# Fitting a minibinder to a fungal glutaredoxin-like protein

The surface in question, on a glutaredoxin-like protein from Herpotrichiellaceae, is made mostly of loops, with helices at its edges. It includes a phenylalanine flanked by aspartates, with arginines, a histidine and a leucine nearby. A helical minibinder of 79 residues covers it.

Target: MHATLRLFRPMVRLTLFTRSNCGLCDTAKANVGEYLKLQQQQQKQQQQQQQQHKGTEYSEVDIMTPENQNWRQIYDFDVPVLHIDRDLKPNEITTIYSAKKKLFHRFTAEEVRDAVDVVGMDEGEEVVEGKS

Starting binder: NRFRGLSSAEAREVLQRILAGFRAYKEARRRGEKPDLSALLREVRELLEDYSPEELRRYPETDEQEGIFENAVDRVRAQ

Nothing here has been assayed: all structures and binding effects are computed predictions. Each variant mutates the baseline, meaning the best binder so far, and is compared with it.

## 1. Isoleucine in place of Phe22

Phe22, in the binder's first helix, rests against target Phe77. The predicted call for isoleucine: binding is sharply up.

Ile22 keeps that contact, binder Leu41 joins in, and binder Lys26 and Asn71 gain hydrogen bonds to the target's backbone. The smaller side chain probably lets the binder settle around the ring. This becomes the baseline.

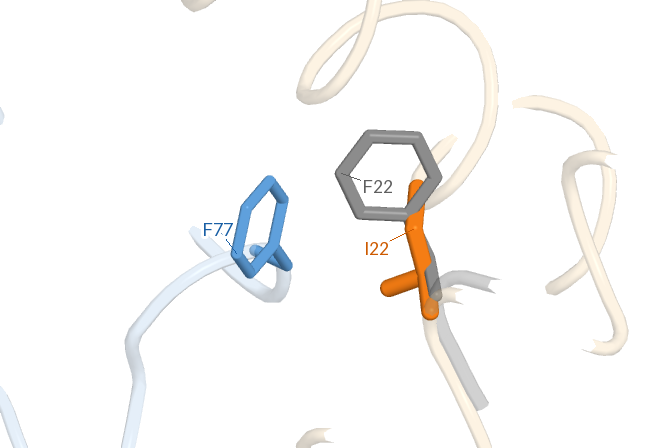
Isoleucine in place of Phe22 beside target Phe77, with the old side chain gray, the new one orange and the target blue. Only one of the repeated predictions is pictured each time, with dashes for its possible hydrogen bonds; the text counts only contacts that most of the models share.

## 2. Alanine in place of Gly67

Gly67, in the fourth helix, grazes target Leu24, Phe77 and His105. Alanine is likely neutral for binding.

It packs against His105, while binder Asn71 loses its hydrogen bond to the backbone of Phe77. A methyl group seems to fit without adding much. The baseline stays.

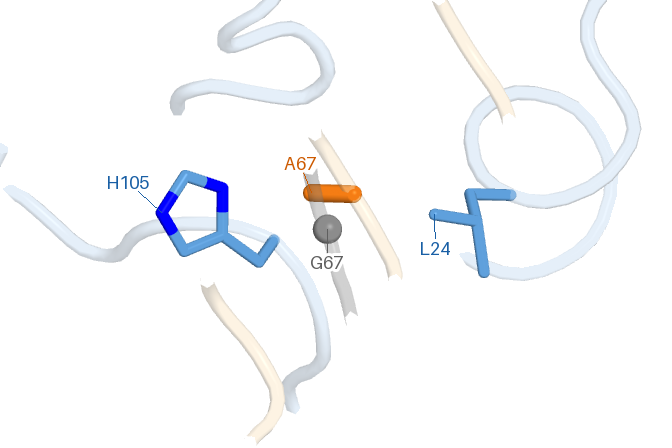
Alanine in place of Gly67, with target Leu24 and His105.

## 3. Asparagine in place of Glu64, tyrosine in place of Arg75

In the same helix, Glu64 brushes target His105, while Arg75 forms a salt bridge with target Asp76 and leans on Phe77. Compared with the baseline, this binder shows a large predicted loss of affinity.

Asn64 makes no lasting contact. Tyr75 touches target Arg19, Asp76 and Phe77, but binder Lys26 and Asn71 lose hydrogen bonds to the target's backbone. The ring may crowd its neighbors, though either mutation could be responsible.

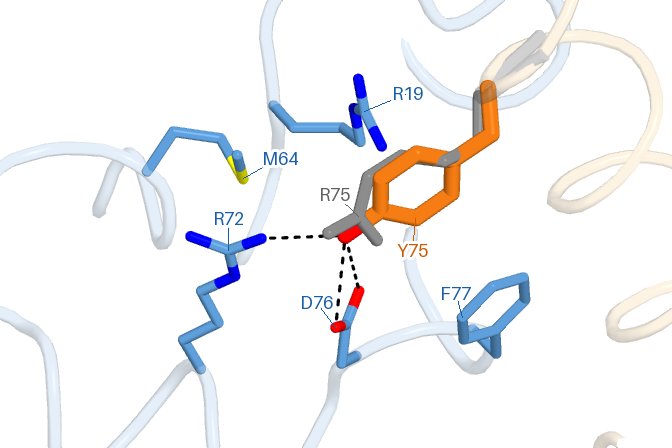
Tyrosine in place of Arg75, with target Arg19, Asp76 and Phe77.

## 4. Histidine in place of Gly67, tyrosine in place of Arg75

Gly67 lies close to target His105, and Arg75 pairs with target Asp76. Here the prediction is that binding falls steeply.

The complex cannot be modelled reliably, so there are no new contacts to read. Two added rings may simply be too bulky.

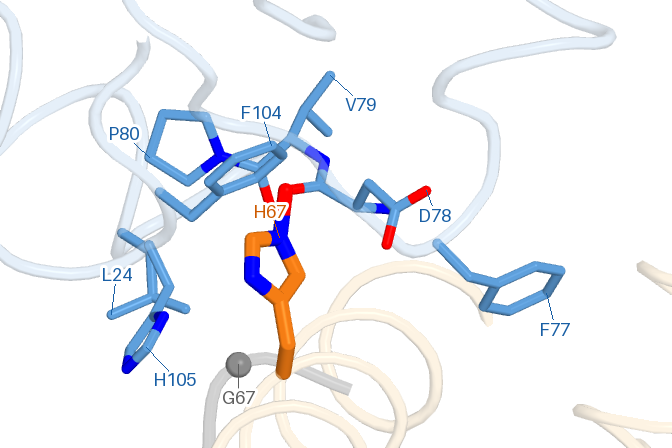
Histidine in place of Gly67, with target Leu24, Phe77 and His105.

## 5. Histidine in place of Asn71

Asn71, in the fourth helix, hydrogen bonds to target Arg19 through its own backbone, and also to the backbone of target Phe77 and Val79. Histidine is likely very detrimental to binding.

Of those bonds, His71 keeps only the one to Val79. A compact amide, able to donate and accept hydrogen bonds, probably matches this loop better than a ring.

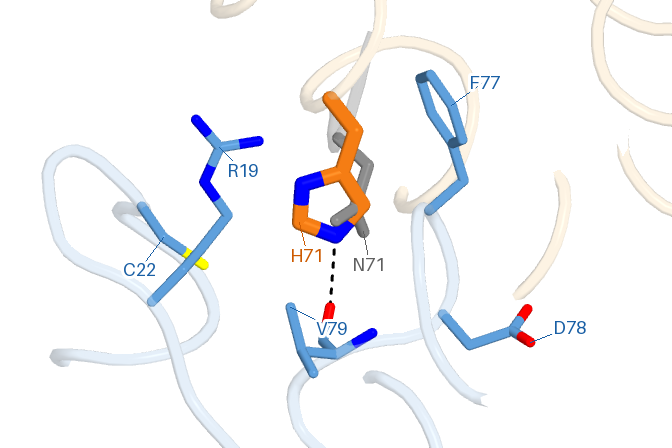
Histidine in place of Asn71, with target Arg19, Phe77 and Val79.

## 6. Phenylalanine in place of Leu41

Leu41, in the second helix, touches target Phe77. With phenylalanine, the binder shows essentially no change in predicted affinity.

Phe41 meets the same ring, and nearby hydrogen bonds are both gained and lost, perhaps cancelling out. Leucine stays.

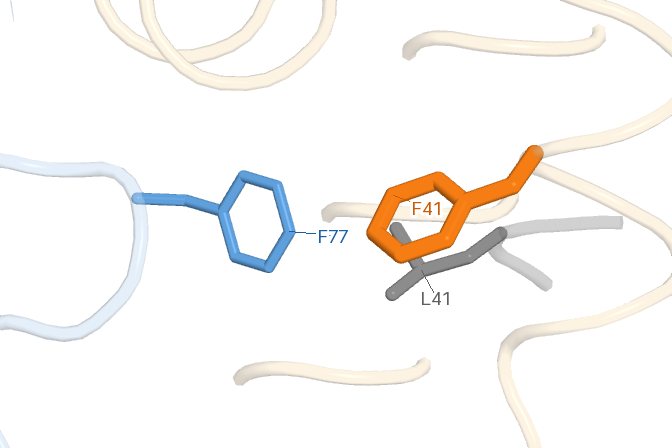
Phenylalanine in place of Leu41, beside target Phe77.

## 7. Isoleucine in place of Lys26, glycine in place of Ala78

Lys26 forms a salt bridge with target Asp78 and a hydrogen bond to the backbone of Asp76. Binder Ala78 rests on target Asn21. The computed verdict: binding is far down.

Both replacements only skim the target. Losing the charge pair is a plausible cause, but so is glycine's tendency to loosen a helix.

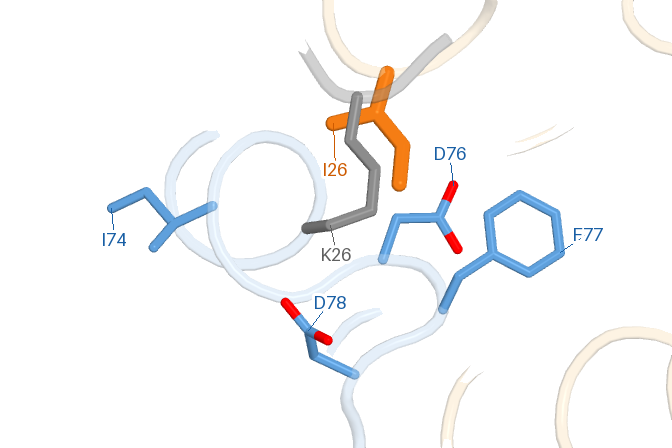
Isoleucine in place of Lys26, with target Asp76, Phe77 and Asp78.

## 8. Arginine in place of Lys26, methionine in place of Arg75

Lys26 and Arg75 pair with target Asp78 and Asp76, respectively. These mutations together are likely neutral for binding.

Arg26 preserves its salt bridge, Met75 lies against Asp76 and Phe77, and binder Arg29 takes over the pairing with Asp76. Position 75 apparently need not be charged. The baseline is unchanged.

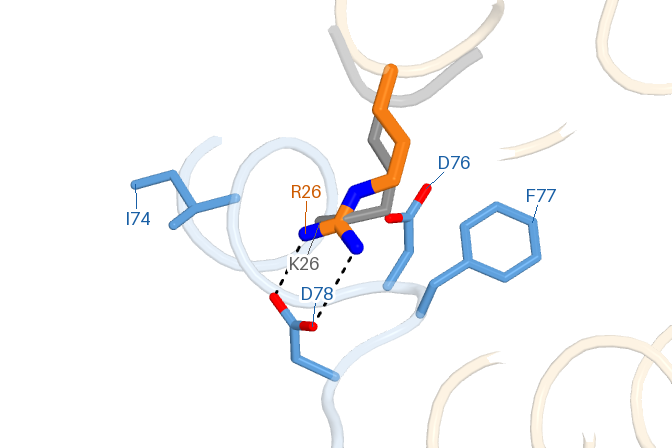
Arginine in place of Lys26, with target Asp76, Phe77 and Asp78.

## 9. Alanine in place of Pro53, isoleucine in place of Arg75

Pro53, in the third helix, has no regular contact with the target, while Arg75 touches target Asp76 and Phe77. Against the baseline, this binder shows a predicted gain in affinity.

Ile75 packs on Phe77, and binder Arg29 again picks up Asp76. A compact hydrophobic side chain may suit the spot, although Ala53, still off the interface, could help through the fold. Both mutations enter the baseline.

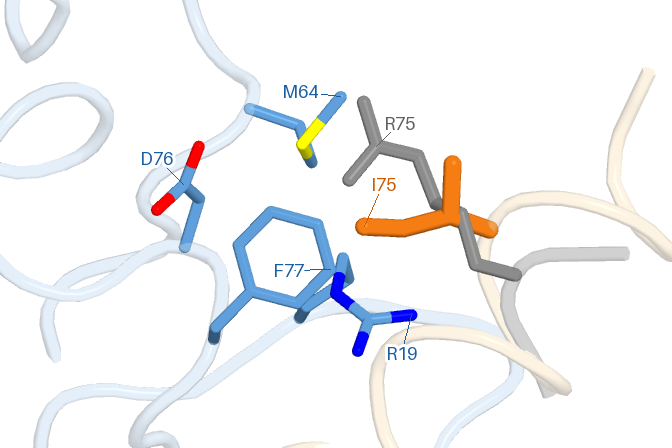
Isoleucine in place of Arg75, with target Arg19, Asp76 and Phe77.

## 10. Histidine in place of Arg29, arginine in place of Asp63

Arg29 now bonds to target Gln73 and Asp76, and the backbone of Asp63 hydrogen bonds to target His105. The modelled result: binding is down.

His29 merely touches Gln73, while Arg63 reaches target Glu111 and the backbone of Arg106. Those new contacts may not repay the lost salt bridge to Asp76.

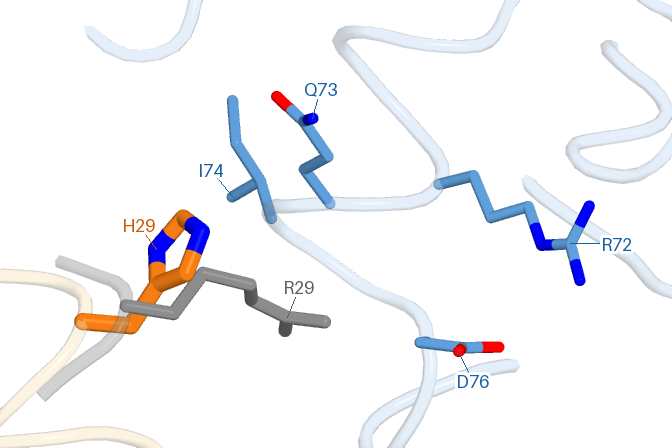
Histidine in place of Arg29, with target Gln73 and Asp76.

## 11. Phenylalanine in place of Leu41, arginine in place of Glu66

Leu41 now only grazes target Phe77, and Glu66 forms a salt bridge with target Arg106. The combination is likely detrimental to binding.

Phe41 packs against Phe77, but Arg66 finds no stable partner. Since phenylalanine alone was neutral on an earlier baseline, suspicion falls on the charge reversal beside Arg106.

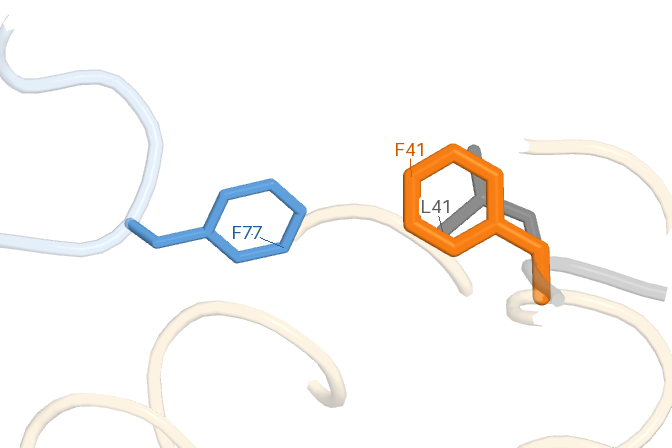
Phenylalanine in place of Leu41, with target Phe77.

## 12. Arginine in place of Asp74, glycine in place of Ala78

Asp74 pairs with target Arg19, and Ala78 lightly touches target Asn21. Relative to the baseline, this binder shows a large loss of computed affinity.

Arg74 brings its positive charge up against Arg19, and Gly78 drops out of contact. Repulsion and a looser helix could both contribute.

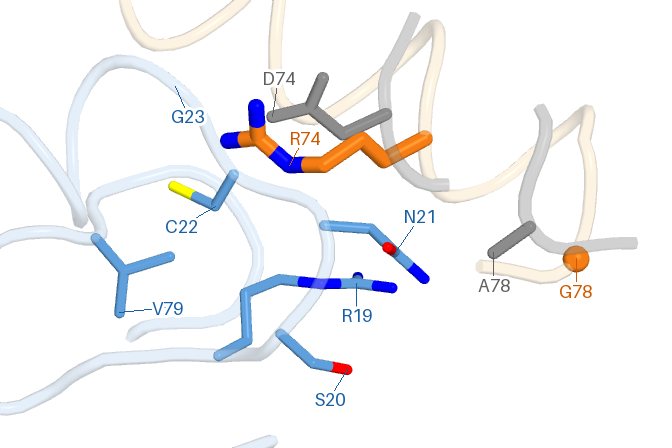
Arginine in place of Asp74 and glycine in place of Ala78, with target Arg19, Asn21 and Cys22.

## 13. Leucine in place of Gly67

Gly67 just reaches target Phe77 and His105. The prediction for leucine: binding is sharply down.

Leu67 presses against target Asp78 and His105. Given that alanine was tolerated, the space probably holds little more than a methyl group, which would also fit the histidine variant.

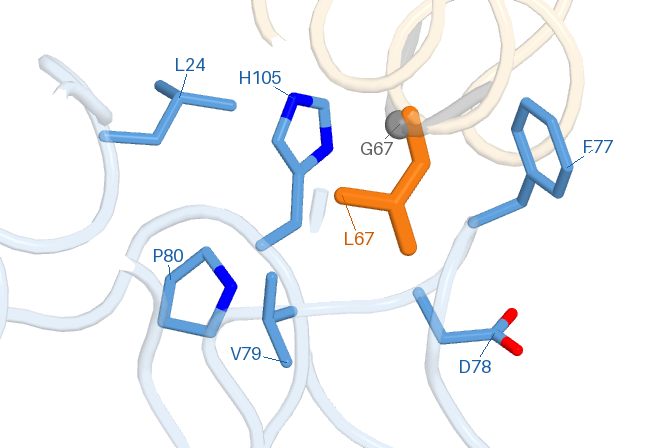
Leucine in place of Gly67, with target Phe77, Asp78 and His105.

## 14. Phenylalanine in place of Val44

Val44, in the second helix, makes no consistent contact with the target. Phenylalanine is likely detrimental to binding.

Phe44 stays off the target too, so the contacts offer no explanation. It may disturb the binder's own packing.

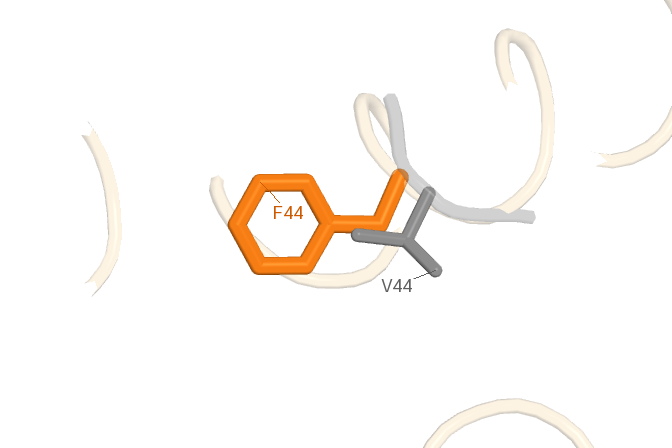
Phenylalanine in place of Val44, with no target residue near enough to draw.

## 15. Methionine in place of Leu41, valine in place of Asp74

Leu41 brushes target Phe77, and Asp74 holds its salt bridge to target Arg19. Compared with the baseline, this binder shows a gain in predicted affinity.

Met41 and binder Ala72 now pack against Phe77, and Val74 lies against Arg19. Closer nonpolar packing may outweigh the lost charge pair, though neither mutation is tested alone. Both are carried forward.

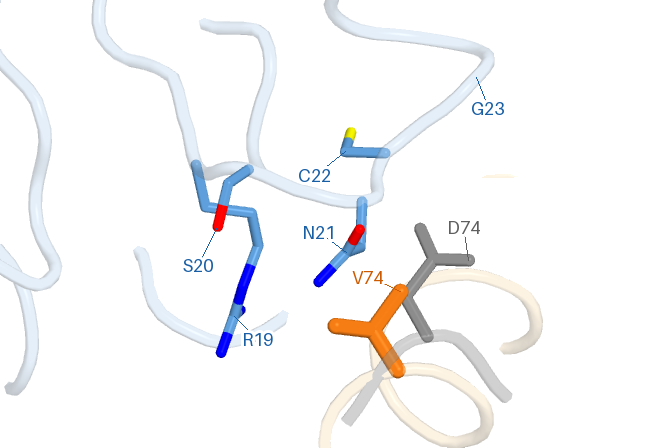
Valine in place of Asp74, with target Arg19, Asn21 and Cys22.

## 16. Phenylalanine in place of Ile22, arginine in place of Ile75

Both isoleucines touch target Phe77, and Ile75 also meets target Arg19. The computed call for restoring the starting residues: binding is far down.

Both still touch Phe77, but Arg75 sits near the like-charged Arg19 and pairs with target Asp76, which binder Arg29 releases. The loss agrees with variants 1 and 9, and the isoleucines stay.

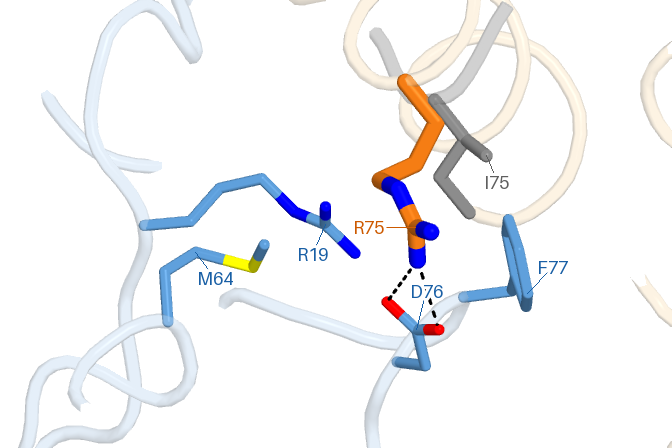
Arginine in place of Ile75, with target Arg19, Asp76 and Phe77.

## The resulting design

The best design is variant 15, carrying Ile22, Met41, Ala53, Val74 and Ile75. Its interface is confidently modelled, and it is predicted to bind far better than the starting binder.

Final binder: NRFRGLSSAEAREVLQRILAGIRAYKEARRRGEKPDLSALMREVRELLEDYSAEELRRYPETDEQEGIFENAVVIVRAQ

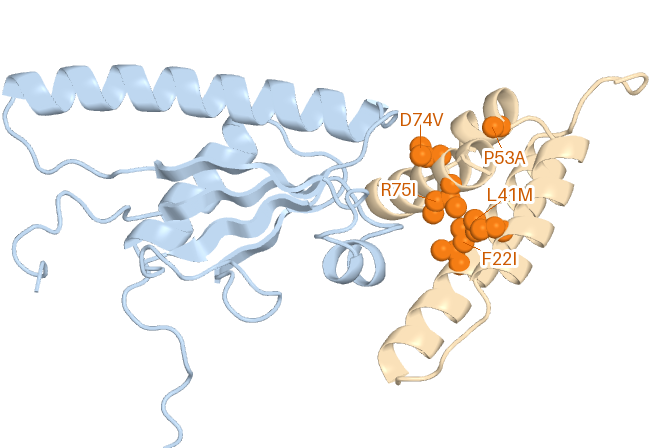
The final complex, with the target pale blue, the binder pale orange and the mutated side chains as orange spheres.

## What this target wants

The predictions favor a snug, largely aliphatic pocket around target Phe77, lined by binder Ile22, Tyr25, Leu37, Met41, Ala72 and Ile75. Isoleucine at 22 has the clearest support, since it is tested alone. Beside target Arg19, the favored design uses nonpolar Val74 and Ile75.

Around that pocket, the predictions favor Asn71 for hydrogen bonding to the target's backbone, along with complementary charges: lysine or arginine at 26 for target Asp78, Arg29 for target Asp76, and Glu66 for target Arg106.

They disfavor side chains larger than alanine at 67, histidine at 71 and phenylalanine at 44. Tyrosine at 75, glycine at 78 and arginine at 66 or 74 also look best avoided, though each appears only alongside another mutation.